The starting design was an 89-residue minibinder, modelled with two helices and the edge of a β-sheet resting against ribosome-binding factor A from Planctomycetota. All structures and outcomes here are computed predictions, with no measured affinities behind them.

Target sequence: MPSRRQEKVARIIRESVSDTIMSRLSDPRIKGLVSVTKVDVSPDLRNATVYLSIMADNDKIRNRTFKAIEHADRHIQTVLGQKMTSRYCPHLHFKQDVEYKKTMETLRLIDEAKKEFEEKEGARKELSPEQDGPVTEDHEE

Starting binder sequence: MKEIIKILDFLLKNKEFEYIAEKGLPKESEDKLYMTASADNGDSLRMYLRKEGNNIILYVKLSDGREKEFKGKTVKEAFEKLKEFLESQ

Structure prediction before any mutation:
Amino acid sequence: MPSRRQEKVARIIRESVSDTIMSRLSDPRIKGLVSVTKVDVSPDLRNATVYLSIMADNDKIRNRTFKAIEHADRHIQTVLGQKMTSRYCPHLHFKQDVEYKKTMETLRLIDEAKKEFEEKEGARKELSPEQDGPVTEDHEE
Amino acid sequence: MKEIIKILDFLLKNKEFEYIAEKGLPKESEDKLYMTASADNGDSLRMYLRKEGNNIILYVKLSDGREKEFKGKTVKEAFEKLKEFLESQ
Repeated sequence: MPSRRQEKVARIIRESVSDTIMSRLSDPRIKGLVSVTKVDVSPDLRNATVYLSIMADNDKIRNRTFKAIEHADRHIQTVLGQKMTSRYCPHLHFKQDVEYKKTMETLRLIDEAKKEFEEKEGARKELSPEQDGPVTEDHEE
Repeated sequence: MKEIIKILDFLLKNKEFEYIAEKGLPKESEDKLYMTASADNGDSLRMYLRKEGNNIILYVKLSDGREKEFKGKTVKEAFEKLKEFLESQ
């Protein structure tokens, strides 16, 4: 679990990085919807991973946008350093946030399992008029 | 803003957008989910989402400097209002 200090630093990073990315809107390599969805700060506060969600027409544009942000990493790092109150600023590492793809696939699998369960439940009721399984008596106090 | 409207239309039809925006919303009203929409023609929107009670507030800063807020019960509703606003311009 992140500490309160890690959470505070993560919030500062999220806001600073987001603001800096927004100030580069005229860069022709950046296209689509860009958002900072997650920031993980190391326990020693020396490193942070910034996850970027980029929604674009295709993967080529998404990767181009990501690379453009990555190429601005020194500028982003410098601006963050100006906002940090501590003597040292966490070193930033950028990654594309693809966790939503795995989650969307999991939700899809859950929905498919629910449909299969409902189909089996309906078929079971049709073939078996039994309302519930066998009654078990509870002999505990 | 035609190109931005196309981006918004794409987003509103995309289930990934619903997930990212709803799950990325800050728990506390003081926190914001910042977003930037950019088009090839140089059009852009600077935005954030925040919660206000049971409502979602979409703040938008237009390239001409105007600031607008759109309120909805869901992220999708707030973005639909933004799209309607841009279509009326």

The binder's first strand paired with the target's backbone, T36 with target V34 and S38 with target G32. On the helices, binder L11, F17 and I20 covered a hydrophobic patch formed by target L33 and M55. Binder E16 and Y19 lay against the target helix bearing Y100 and M104, with Y19 also hydrogen-bonded to target T103. Binder D31, D40 and R46 formed salt bridges with target R11, K31 and D19, respectively. Each variant carried mutations in the binder and was compared with the parent, the best design up to that point.

With E16D+A37G, the modelled interface deteriorated. In the parent, E16 on the second helix had rested against target Y100 and M104, while A37 on the first strand only grazed target G32 and L33. The variant could not be placed reliably. Aspartate has less reach than glutamate and glycine tends to loosen a strand, so either could have been responsible.

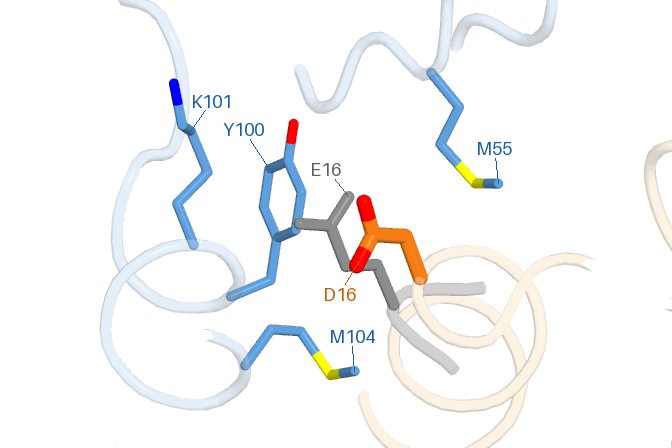
E16D near target M55, Y100, K101 and M104, with the old side chain gray, the new one orange and target residues blue. Throughout, dashed lines are the polar contacts of just the one model drawn; the discussion ignores those that don't recur across predictions.

E16K was predicted to weaken binding. It reversed the charge beside target Y100 and M104, and the binder's position became uncertain. Lysine is long enough to lie along those residues, so its positive charge, close to target K101, was a plausible cause.

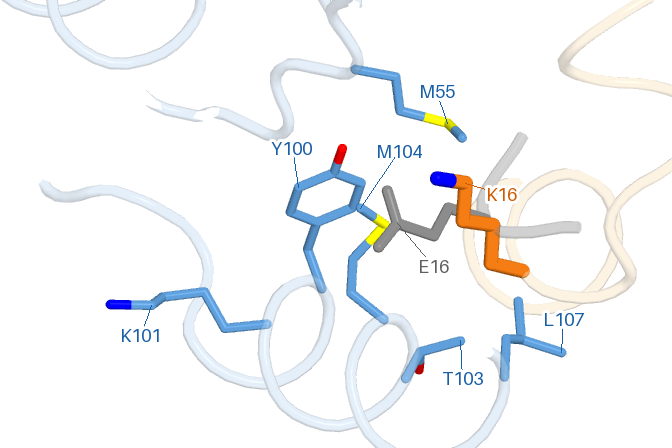
E16K with target Y100, K101, M104 and their neighbours.

For F10I+S38T, the modelled interaction got weaker. F10, on the first helix, had lightly brushed target M55 and A56, and S38 had made a backbone hydrogen bond with target G32. Both replacements branch close to the backbone, which may have fitted poorly, but there was no dependable pose in which to check.

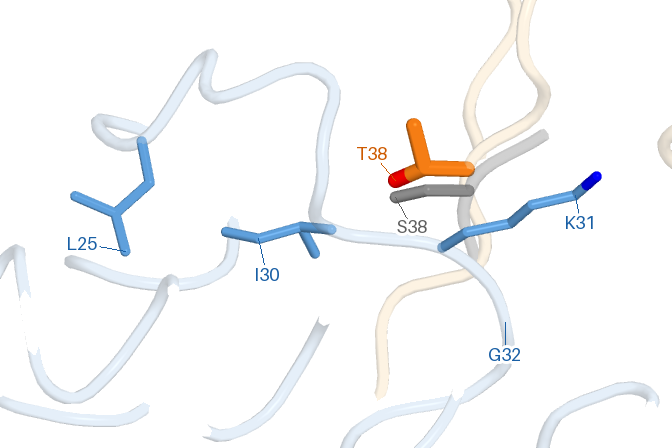
S38T beside target L25, I30, K31 and G32.

Y19R+D31Q was predicted to weaken binding greatly, and no trustworthy arrangement of the complex emerged. The pair removed the tyrosine that had lain across target Y100, T103 and M104, along with the charge that had paired with target R11. Since these contacts lay in separate parts of the site, the variant may have lost two anchors at once.

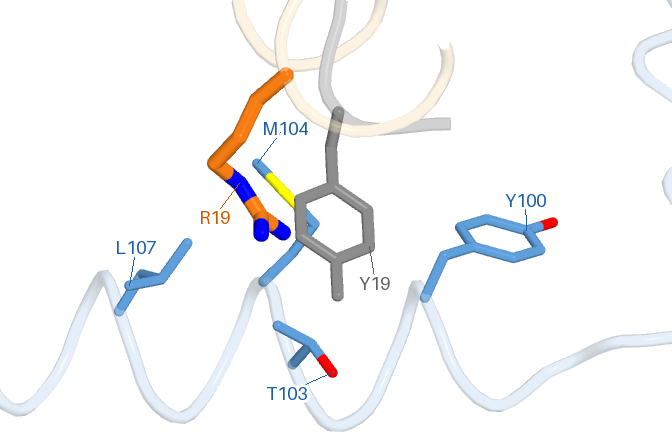
Y19R, laid onto the parent's pose, with target Y100, T103, M104 and L107.

The variant E16V+S38N gave a weaker modelled interaction. V16 kept target M104 but traded Y100 for M55. N38 only skimmed target I30 and G32, without the backbone hydrogen bond that serine had made. Binder N14 and F17 also came away from target M55, and F17 from L33, so the losses extended well beyond the mutated positions.

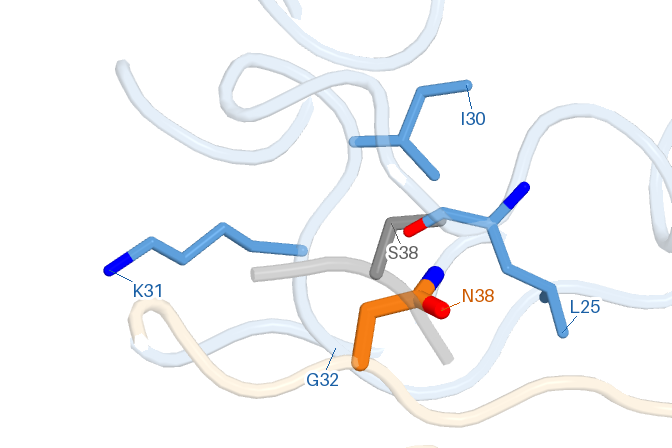
S38N and the target's L25, I30, K31 and G32.

Under Y19M+M35Y, the modelled interface deteriorated. Methionine offered neither the ring nor the hydroxyl that Y19 had presented to the target helix. On the first strand, a larger, stiffer tyrosine replaced the methionine that had touched target L33. The docking was too uncertain to show which mattered more.

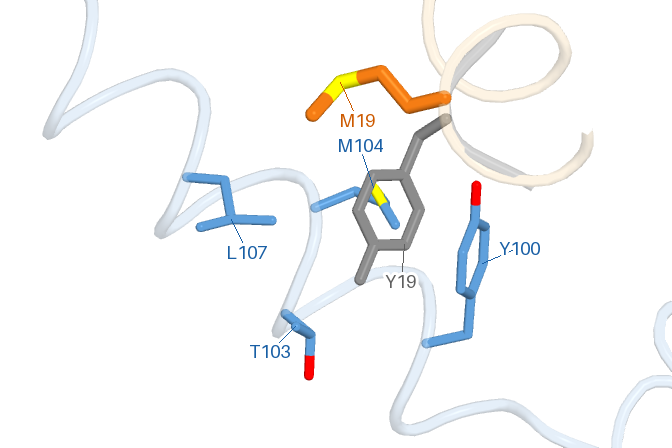
Y19M facing target Y100, T103, M104 and L107.

E16Q+I20W was predicted to weaken binding. I20 had sat against target M55 and Y100, whereas the tryptophan reached L33, stayed on Y100 and hydrogen-bonded to target S53. However, the pose shifted, Q16 retained only target M104, and binder Y19 no longer packed against target Y100 and T103. The bulky ring may have made its new contacts by displacing its neighbours, though it was not tried alone.

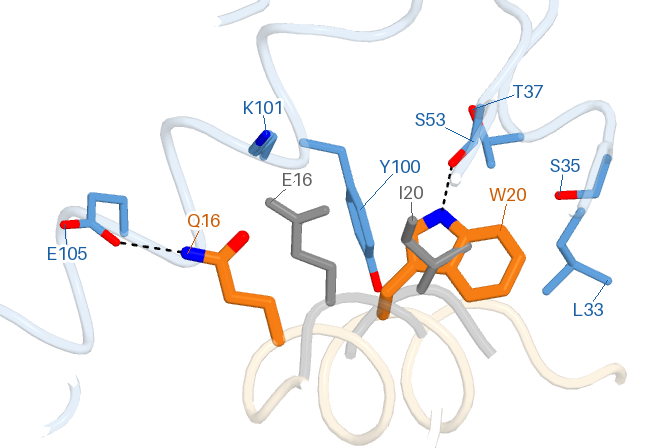
I20W and E16Q among target residues including L33, S53 and Y100.

With K15E+S38N, the modelled interface improved, and this variant became the parent. Position 15, on the second helix, made only glancing contact with the target before and after. N38 kept the backbone pairing with target G32, added another hydrogen bond to that residue's backbone and settled against target I30 and K31. An amide suits a loop with exposed backbone groups. Binder F10 and E16 also gained contact with target M55, although Y19 left target M104 and I20 left Y100. Because S38N had fared worse alongside E16V, its value may have depended on its partner, and neither mutation could be credited alone.

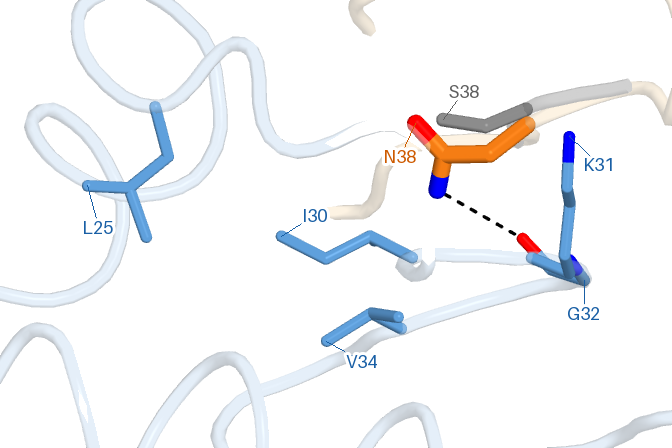
S38N next to target I30, K31, G32 and V34.

The modelled interaction got stronger with G24A+T36S, and both mutations were carried forward. G24, on the second helix, had made no consistent contact, while alanine's methyl group reached target T37. Alanine also favors a helix more than glycine does. S36 preserved threonine's contact with target M22 and its backbone pairing with target V34. Binder I20 returned to target Y100, and N14 left target M55. The new methyl contact was the more visible explanation, but the two mutations were not separated.

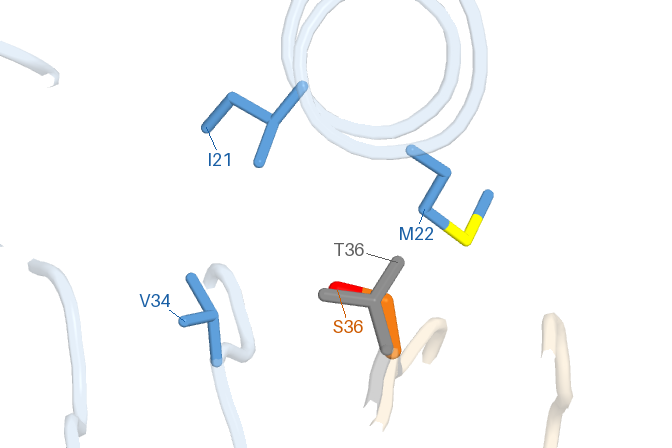
T36S with target I21, M22 and V34.

F10M+A39V made the modelled interaction much weaker. F10 had by now been resting on target M55 and A56, and A39 had been just within reach of target K31. Neither replacement held a lasting contact. Binder N38 also lost its packing against target I30 and K31, and Y19 its hydrogen bond to target T103. A flexible methionine may have covered the patch less well than a flat ring, or valine may have disturbed the end of the strand.

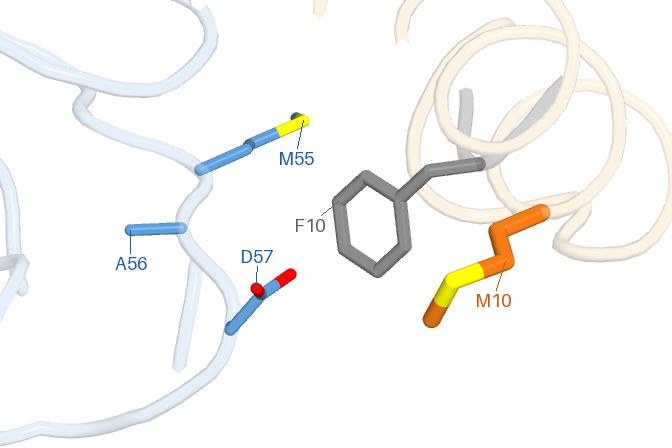
F10M near target M55, A56 and D57.

I20V left the modelled interface essentially unchanged, so the parent was kept. Valine maintained the contact with target Y100 and added M55. Binder E16 and Y19 picked up target M104, while F17 lost target M55, and the hydrogen bonds from Y19 to target T103 and from R46 to target S23 disappeared. These exchanges apparently balanced, suggesting that a slightly smaller aliphatic side chain was tolerated.

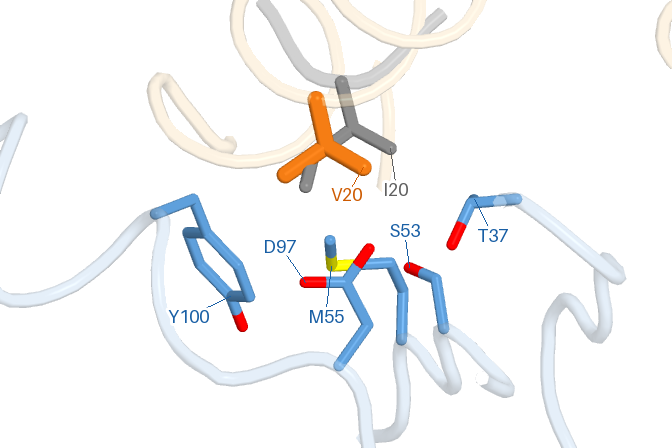
I20V surrounded by target T37, S53, M55, D97 and Y100.

N14D was predicted to weaken binding. This loop residue had no persistent contact in the parent, and aspartate came only to the edge of target M55. Binder F10 lost M55, and Y19 gained target M104 but gave up its hydrogen bond to T103. A charge beside a hydrophobic patch may have been unfavorable, although the contacts gave no clear explanation.

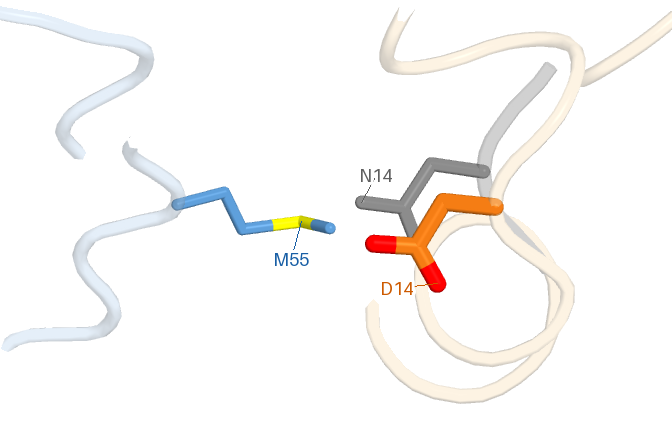
N14D beside target M55.

With Y19N, the modelled interface deteriorated sharply. Tyrosine had covered target Y100 and T103 and hydrogen-bonded to the latter, but the short asparagine kept no regular contact. Binder E16 moved from target Y100 to T103, and F17 lost target L33. This single mutation isolated the importance of position 19. Since I20V had shed the T103 hydrogen bond at no evident cost, the ring's packing was probably a large part of what tyrosine supplied.

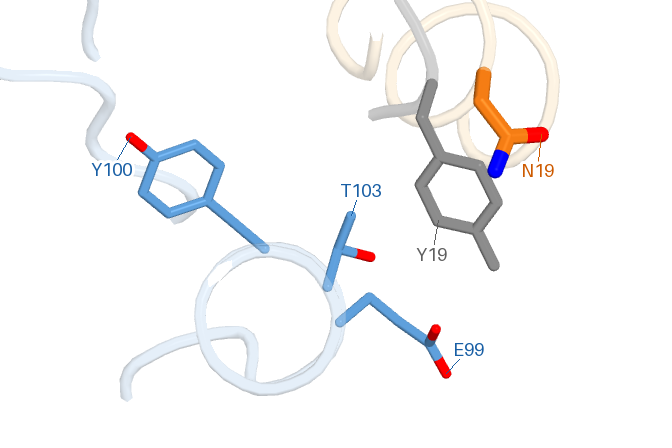
Y19N opposite target E99, Y100 and T103.

L11A was predicted to strengthen binding and joined the parent. Leucine, on the first helix, had pressed against target L33 and M55, whereas alanine scarcely met L33. Binder I7, one turn away, gained contact with target G32, while Y34 lost a backbone hydrogen bond to target S35. The smaller side chain may have let the helix settle closer, so that giving up a hydrophobic contact improved the overall fit.

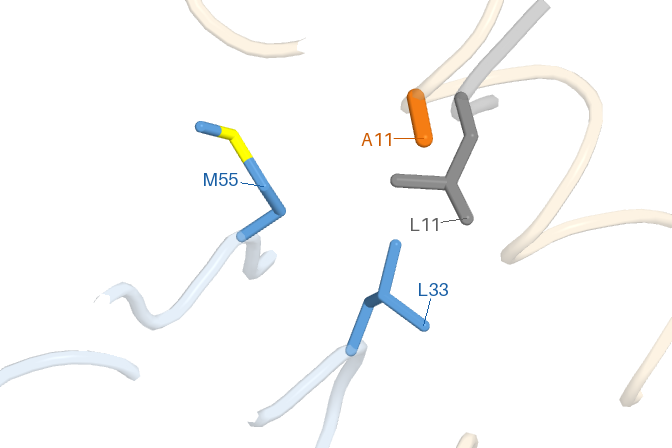
L11A with target L33 and M55.

For E16Q+S36D, the modelled interaction got weaker. Q16 stayed on target M55 and Y100 and added hydrogen bonds to S53 and Y100, while D36 kept serine's contacts with target M22 and V34. Elsewhere, binder Y19 lost its hydrogen bond to target T103, M35 left target S35, and N38 lost its extra bond to target G32. Aspartate is a poor strand former and placed a charge against a methionine, which may have offset the new hydrogen bonds, though glutamine could also have contributed.

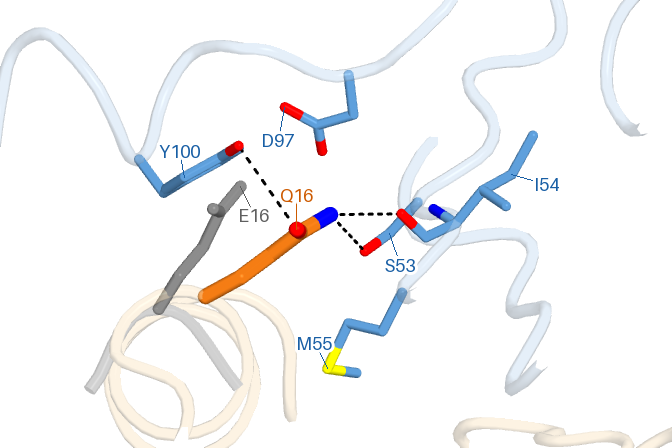
E16Q among target S53, I54, M55, D97 and Y100.

E16V+R46I made no appreciable difference to predicted binding, and the parent stayed. V16 touched target M55 and Y100 as glutamate had. On the second strand, I46 remained on target M22 and replaced arginine's hydrogen bond to target S23 with packing. Binder N14 gained target L107 and Y19 bonded to the backbone of target E99, but I7, F10 and F17 lost target G32, A56 and M55, respectively. In this combination, neither original charge appeared essential.

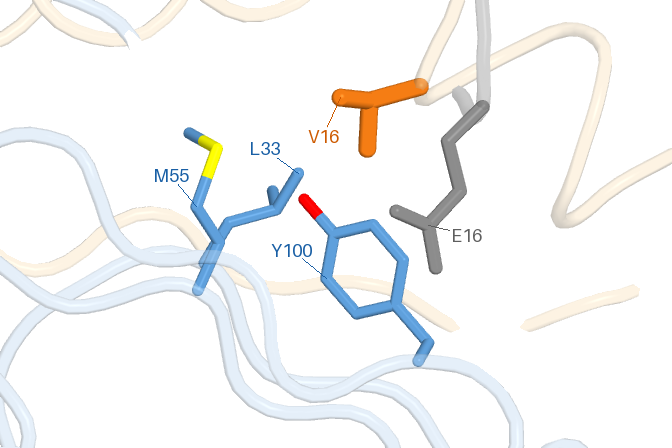
E16V with target L33, M55 and Y100, the parent laid onto the variant's pose.

The best design overall carried L11A+K15E+G24A+T36S+S38N. Its interface was confidently modelled and its predicted binding was far better than that of the starting design.

Final binder sequence: MKEIIKILDFALKNEEFEYIAEKALPKESEDKLYMSANADNGDSLRMYLRKEGNNIILYVKLSDGREKEFKGKTVKEAFEKLKEFLESQ

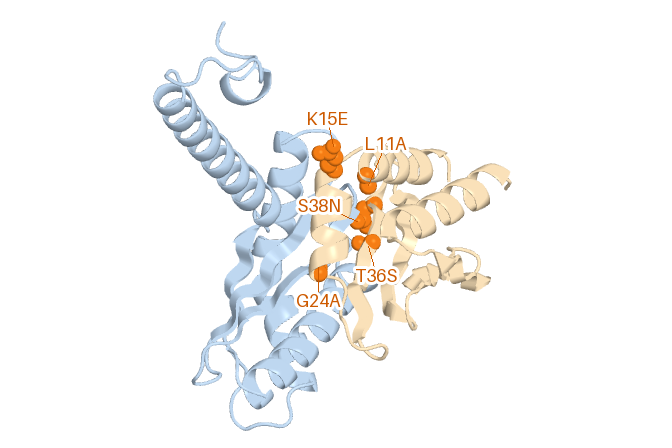
The whole final complex, with the target pale blue, the binder pale orange and side chains that differ from the start as orange spheres.

Against this target, the predictions favored a binder strand paired with the backbone of target G32 and V34, with a small neutral residue at binder position 36 and, alongside E15, asparagine at 38. Binder Y34 and R46 covered target M22, and D31 paired with target R11. On the helices, the favored arrangement put I7, F10 and F17 over the patch formed by target L33, M55 and A56, with alanine leaving room at 11 and another alanine at 24 meeting target T37. Tyrosine at 19, against target Y100 and T103, was the clearest preference, as every variant replacing it fared worse. Binder position 20 suited isoleucine or valine, and no variant that replaced E16 improved on its parent.

The predictions argued most directly against a short polar residue at binder position 19, lysine at 16 and aspartate at 14. Replacing F10, or introducing tryptophan at 20 or aspartate at 36, was also disfavored, though only in paired mutations. New local contacts were not enough when packing and strand pairing suffered elsewhere.